Substitutions in a minibinder against bacterioferritin

The target is bacterioferritin from Bacteroidota.

Target sequence: MAKTKTIDFLQWIGGALISGAQQNFIHAQINLQKGYTKLGNRMLEEYKEETENVTKIINRLLELGAVPQFKFEEIEIYPEVEDQLRYECKQQVESLVTLEKMITEADLDLVTDDYFIQYLKEETDHATWLKQQVGLIEAIGLQNYLAKQL

Starting design: GEKMEKKERREMIREIFEEDVELKVNLLVFLIKRLKRLLKYLEEAIDEEDDEEVKEIIKYIKKRLERIEENIEEIKEIYEDYEEKMEEIEEE

The predicted pose of the binder on its target:
Amino acid sequence: MAKTKTIDFLQWIGGALISGAQQNFIHAQINLQKGYTKLGNRMLEEYKEETENVTKIINRLLELGAVPQFKFEEIEIYPEVEDQLRYECKQQVESLVTLEKMITEADLDLVTDDYFIQYLKEETDHATWLKQQVGLIEAIGLQNYLAKQL
Amino acid sequence: GEKMEKKERREMIREIFEEDVELKVNLLVFLIKRLKRLLKYLEEAIDEEDDEEVKEIIKYIKKRLERIEENIEEIKEIYEDYEEKMEEIEEE
């Protein structure tokens, strides 16, 4: 039987990730409908990466003999691009701190630990991208930023 | 006009650079902590004469060292990008 702490961690992160992925998907669709094609497609790329990670989390749970029982989080949808990006940036940066603590406390087996080291790198890269978007809005203004997203 | 815009752009680029470096440095520190944990497990596996566990742990130590090297190279790239952007602004 697999380690209980590893299974609890996988159940937690799977629920959080799939919930955040759905928010990002809906924001991407809103932005595409408004004509912000570059931003919307970039958000869809992130959504696809997030669902690939949910798949890996599910597969790892099944390998450990557990059935995924995710607790889905309620998500709030922000219709405006600036609100989307500021919210996602804040949540992403905060999640990096939480994730490091949860990985440390979970006492993960070698396989699961190695996977989440790579996952943490990917989440750090996404935080960097989000910070750059918010920074651009502050530097060139929202309307100029949106024009670049067509 | 343009002098005010130029100064604000420099400050923003510096802030983005500092935040990007901070994120990568935090990840580097975490990678080193995970490597130290693997070394502790290795010492325990050696003391227990568990040859299969020793081999497995060494595999992950090698992977962790590769991730650390990649992280360092990415920090170097962030610094180089910052220098290029600041040089471009100074040439305006």

All structures and outcomes described here are a model's predictions, and none comes from an experiment.

The first step changes Leu38 to Phe in the binder's first helix, and predicted affinity falls. Leu38 only grazes target Leu110, whereas the ring packs against both Leu110 and Asp113. Elsewhere, binder Asp20 gains a hydrogen bond to target Thr128, but binder Arg34 comes off target Ile117, binder Met12 leaves target Glu138, and binder Arg64 loses its salt bridge to target Asp114. The bulkier side chain may be shifting how the helices sit. The starting design remains the current lead.

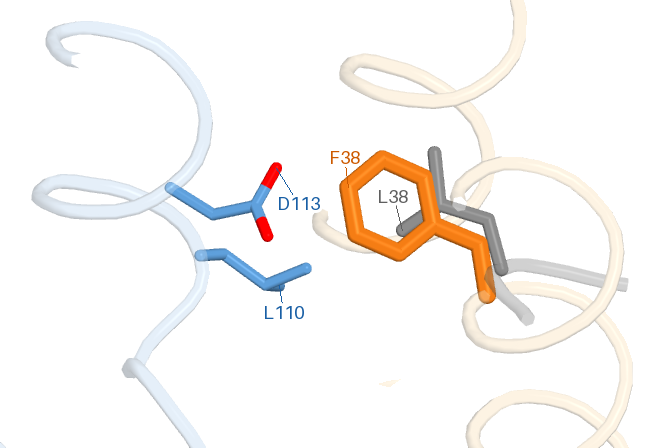
Leu38 to Phe beside target Leu110 and Asp113, with the old side chain in gray, the new one in orange and target residues in blue. The close-ups each come from a single predicted structure, whose polar contacts are dashed; the text counts only contacts that most of the models share.

The next step changes Arg37 to Asn, also in the first helix, and predicted affinity holds about level. The arginine forms a salt bridge with Asp107 in a target loop, while the shorter, neutral asparagine makes no lasting contact. This charge pair seems to add little, perhaps because water competes well for both partners. Arg37 stays.

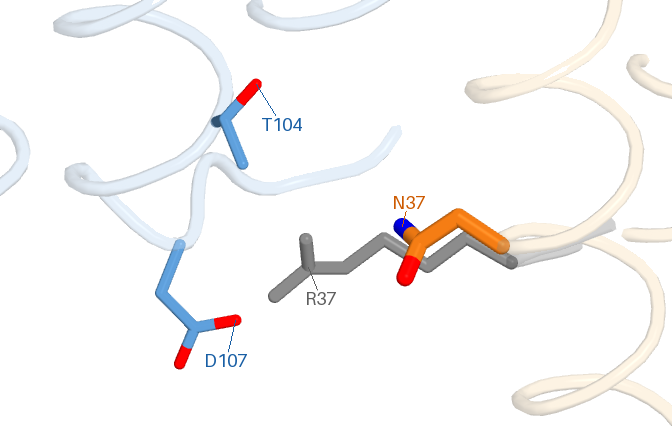
Arg37 to Asn, with target Thr104 and Asp107.

With Tyr60 to Phe in the second helix, the predicted effect is neutral. The tyrosine packs on target Leu110 and Asp114, and the phenylalanine keeps these contacts and also reaches Val111. The ring, which both residues share, probably matters more here than the hydroxyl. The current lead keeps its tyrosine.

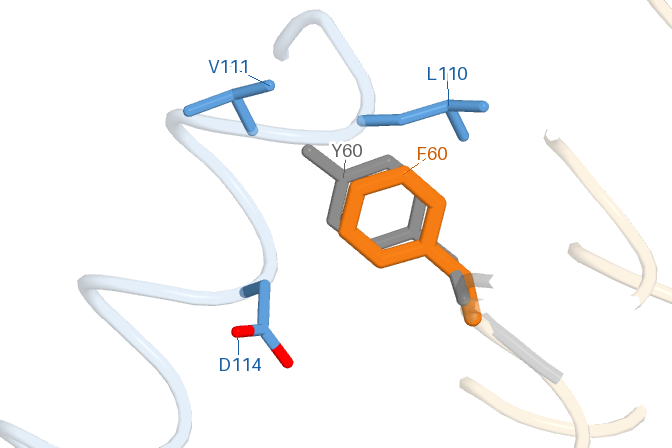
Tyr60 to Phe, with target Leu110, Val111 and Asp114.

One step combines Tyr41 to Ile in the first helix with Lys63 to Ala and Glu74 to Leu in the second. By the model, the result is about as likely to bind as the current lead. Position 41 trades a hydrogen bond to target Asp107 for a faint touch on Leu110, and position 63 gives up its salt bridge to target Asp114. Leu74 has no steady partner, so it loses the attraction to target Lys121 but also the unfavorable closeness to Asp125. New packing appears toward the binder's N-terminus, including binder Met12 on target Leu136. These polar contacts may be dispensable, or gains and losses may cancel. The set is not kept.

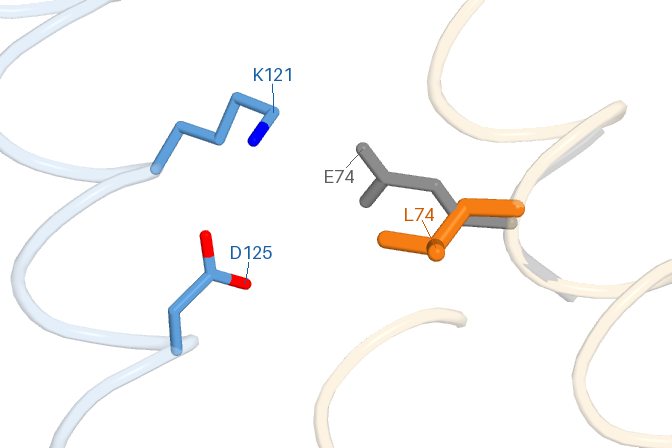
Glu74 to Leu, with target Lys121 and Asp125.

Changing Leu27 to Tyr, in the middle of the first helix, gives neither a better nor a poorer predicted binder. Both side chains pack on target Leu120 and Lys121, and the tyrosine adds a hydrogen bond to the backbone of target Ile117. The site evidently has room for a ring, but the new bond may only repay the cost of taking a hydroxyl out of water. Leu27 is retained.

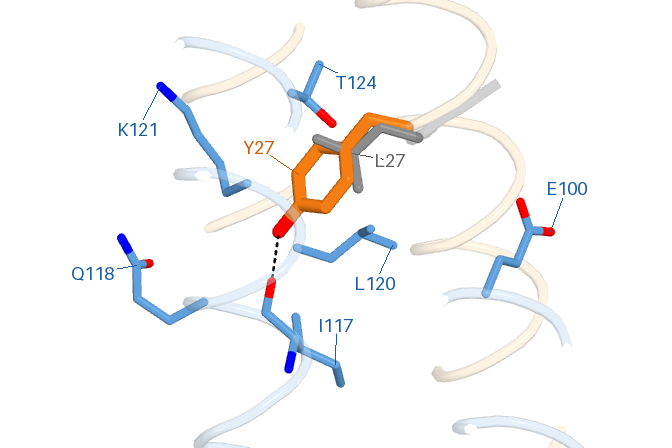
Leu27 to Tyr, with target residues including Ile117, Leu120 and Lys121.

Asp20 to Gln, Leu27 to Met and Phe30 to Leu come together along the first helix, and predicted affinity falls sharply. Gln20 packs on target Thr128, which the aspartate hardly reaches, and Met27 adds target Ile117 to the leucine's contacts. Phe30 spans target Glu100, Ile103, Ile117 and Leu120, but Leu30 holds only Leu120 of these and picks up Thr104. Binder Arg34 also makes new contacts with target Ile103 and Thr104. Losing the broad ring from a largely hydrophobic patch is a plausible cause, although the step does not separate the substitutions. All are dropped.

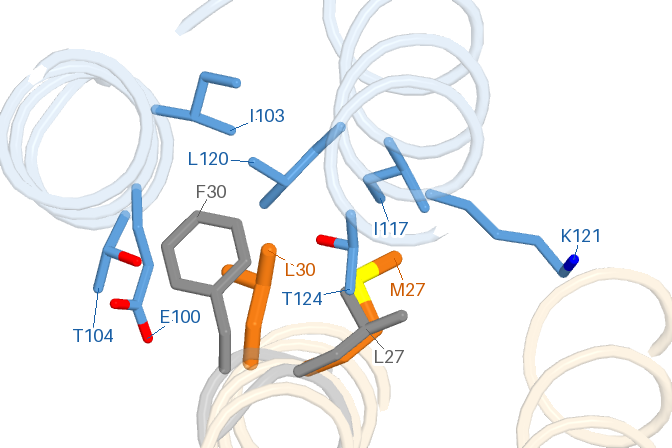
Phe30 to Leu and Leu27 to Met, with target residues including Glu100, Ile103, Thr104, Ile117 and Leu120.

For Asn26 to Lys in the first helix, the predicted effect is negligible. A lysine could in principle pair with target Glu100, but like the asparagine it only brushes that residue, and no salt bridge forms. The current lead is unchanged.

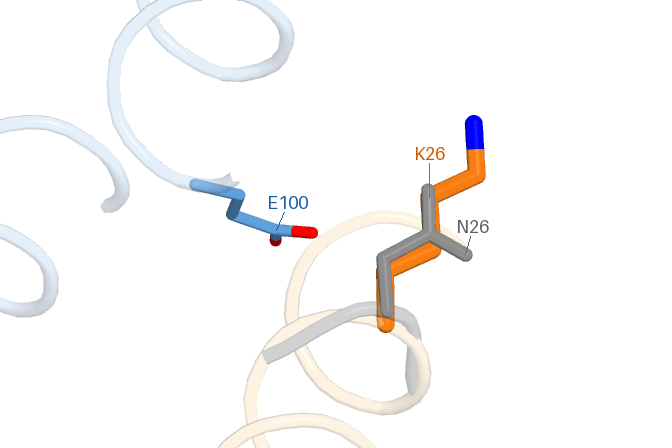
Asn26 to Lys, with target Glu100.

The following step changes Arg64 to Leu in the second helix, and predicted affinity rises. The arginine forms salt bridges with target Asp113 and Asp114 and packs on Ile117. The leucine keeps only the packing, and binder Phe30 slips off Ile117 as well, so the contacts alone do not explain the gain. One reading is that a compact hydrophobic side chain covers Ile117 without burying a charge, while binder Arg34, Lys63 and Arg67 still serve the two aspartates. Leucine also favors a helix. This design becomes the current lead.

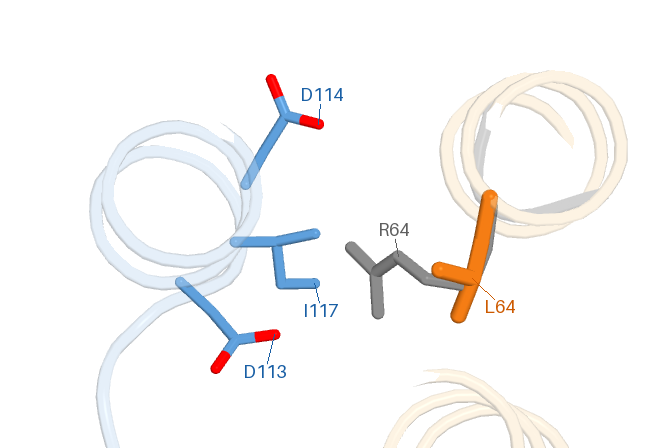
Arg64 to Leu, with target Asp113, Asp114 and Ile117.

Ile58 to Ala, in the second helix, leaves predicted affinity essentially where it is. Neither residue makes a steady contact with the target, and the smaller side chain apparently does little to disturb the binding face. Ile58 stays.

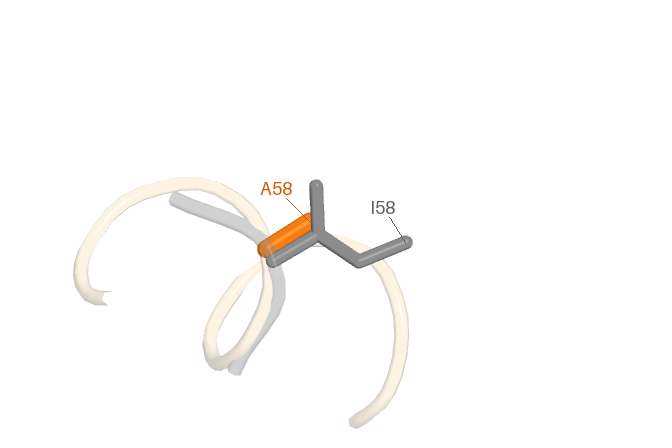
Ile58 to Ala, with no target residue near enough to be drawn.

At the neighboring position, Ile57 to Val gives a comparable predicted binder. Both branched side chains sit at the fringe of target Leu110, so removing a carbon changes little there. The substitution is not carried forward.

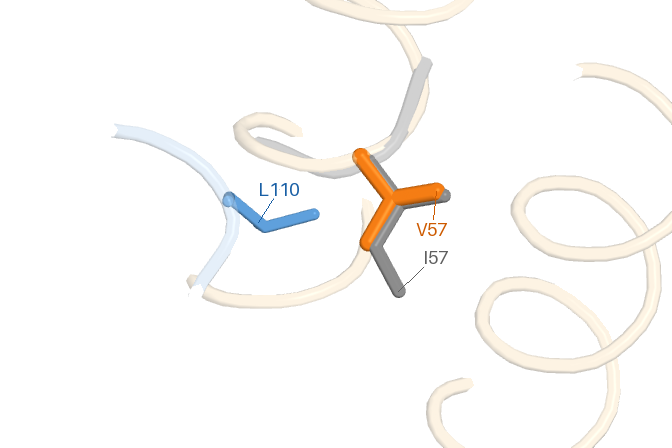
Ile57 to Val, with target Leu110.

Another step joins Asp20 to Ile in the first helix with Glu53 to Tyr and Asn71 to Gln in the second, and the predicted effect is positive. Asp20 makes only glancing contact with target Thr128 and Gln132, whereas Ile20 packs on both. Tyr53 likewise rests on target Leu110, which the glutamate scarcely meets. Gln71 just reaches target Lys121, where the asparagine has no steady contact, and binder Lys24 now packs on target Thr128. Replacing two acids with side chains that can cover nonpolar atoms probably helps, but no single substitution can be credited. All three enter the current lead.

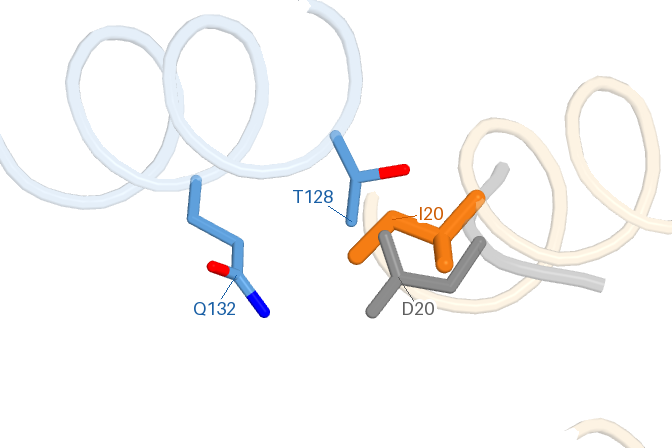
Asp20 to Ile, with target Thr128 and Gln132.

With Lys24 to Ile, Asn26 to Gln and Leu38 to Phe, all in the first helix, the design is far less likely to bind, by the model. In the current lead, Lys24 forms a salt bridge with target Asp125 and packs on Thr128, despite lying near the like charge of Lys121. Asn26 and Leu38 lightly touch target Glu100 and Leu110, respectively. The variant cannot be placed on the target with confidence, so there are no new contacts to compare. Phe38 is suspect because it is unfavorable alone in the starting design, and losing the lysine may add to the damage. The set is discarded.

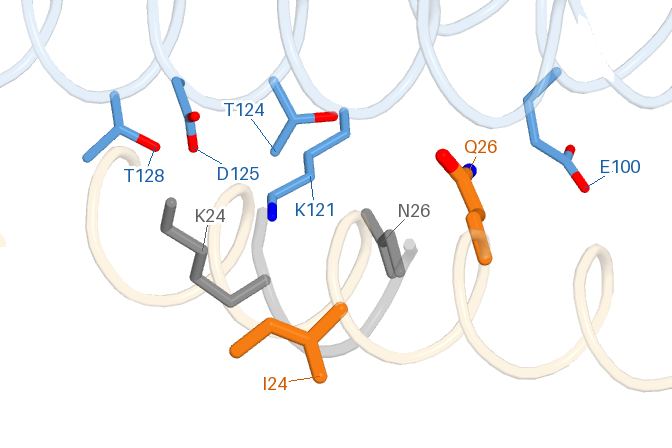
Lys24 to Ile and Asn26 to Gln, with target Glu100, Lys121, Thr124, Asp125 and Thr128.

Predicted affinity is about the same after Met12 to Leu, early in the first helix. The methionine packs on target Ala139, and the leucine packs on both Glu138 and Ala139. Binder Leu23 also gains contact with target Val93. This end of the interface appears to accept either hydrophobic residue, and Met12 remains.

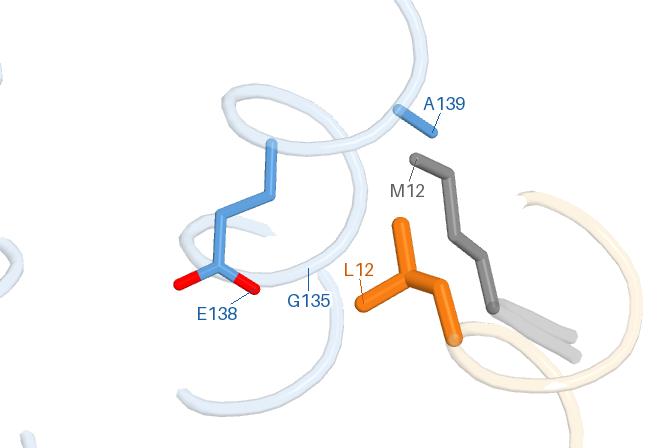
Met12 to Leu, with target Gly135, Glu138 and Ala139.

Lys7 to Glu and Tyr41 to Leu in the first helix, together with Ile58 to Ala in the second, have no clear predicted effect. Positions 7 and 58 make no steady target contact before or after. Leu41 loses the hydrogen bond to target Asp107 and only skims Leu110, much as isoleucine does there, which again suggests that the bond is optional. The current lead stands.

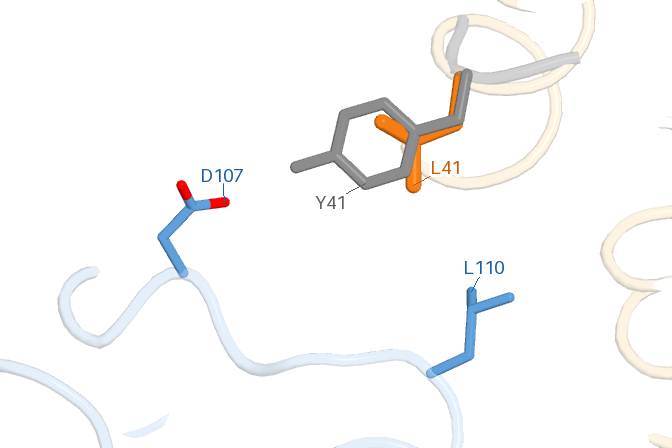
Tyr41 to Leu, with target Asp107 and Leu110.

Ile20 to His and Leu23 to Asn in the first helix, with Tyr53 to Lys in the second, give a much poorer predicted binder. His20 stays on target Thr128 but leaves Gln132. Asn23 exchanges the leucine's packing on target Ala127 and Lys131 for a hydrogen bond to Thr128, and Lys53 fails to hold target Leu110 as the tyrosine does. Nearby, binder Ile16 comes off target Gly135, and binder Glu19 loses both its packing and its salt bridge with target Lys131. The more polar side chains seem to loosen this stretch of the first helix and uncover part of Leu110, though each one's share is unknown. None is kept.

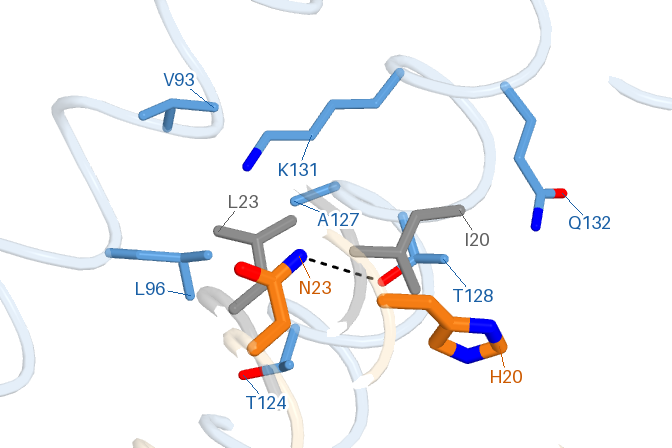
Leu23 to Asn and Ile20 to His, with target residues including Ala127, Thr128, Lys131 and Gln132.

The best design overall carries Asp20 to Ile, Glu53 to Tyr, Arg64 to Leu and Asn71 to Gln. It is a better predicted binder than the starting design, and its interface is modelled with confidence.

Final design: GEKMEKKERREMIREIFEEIVELKVNLLVFLIKRLKRLLKYLEEAIDEEDDEYVKEIIKYIKKLLERIEEQIEEIKEIYEDYEEKMEEIEEE

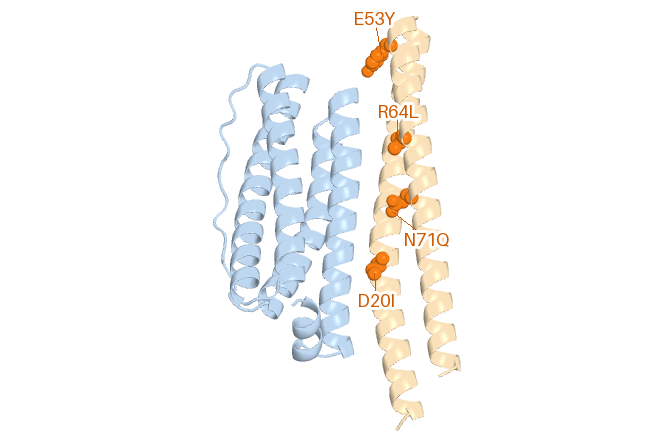
The final complex, with the target in pale blue, the binder in pale orange and the side chains that differ from the start as orange spheres.

For this target, the predictions favor a run of hydrophobic side chains along the binder's first helix: Ile20 on target Thr128 and Gln132, Leu23 on Ala127 and Lys131, leucine or tyrosine at 27 on Leu120 and Lys121, and Phe30 on Ile103 and Leu120. From the second helix, they favor Leu64 on target Ile117 and aromatic rings at 53 and 60 over Leu110. Among these, only the gain from Leu64 is shown in isolation.

Charged residues flank this packing, with binder Glu19 pairing with target Lys131, Lys24 with Asp125, Arg34 with Asp113 and Arg67 with Asp114. The binder's polar contacts at 37, 41, 63 and 74 look more negotiable, and an extra hydrogen bond or salt bridge does not by itself raise predicted affinity. The predictions argue against phenylalanine at 38 and prefer leucine to arginine at 64. On the evidence of combined substitutions, they also argue against shrinking Phe30, removing Lys24, or putting more polar side chains at 20, 23 and 53.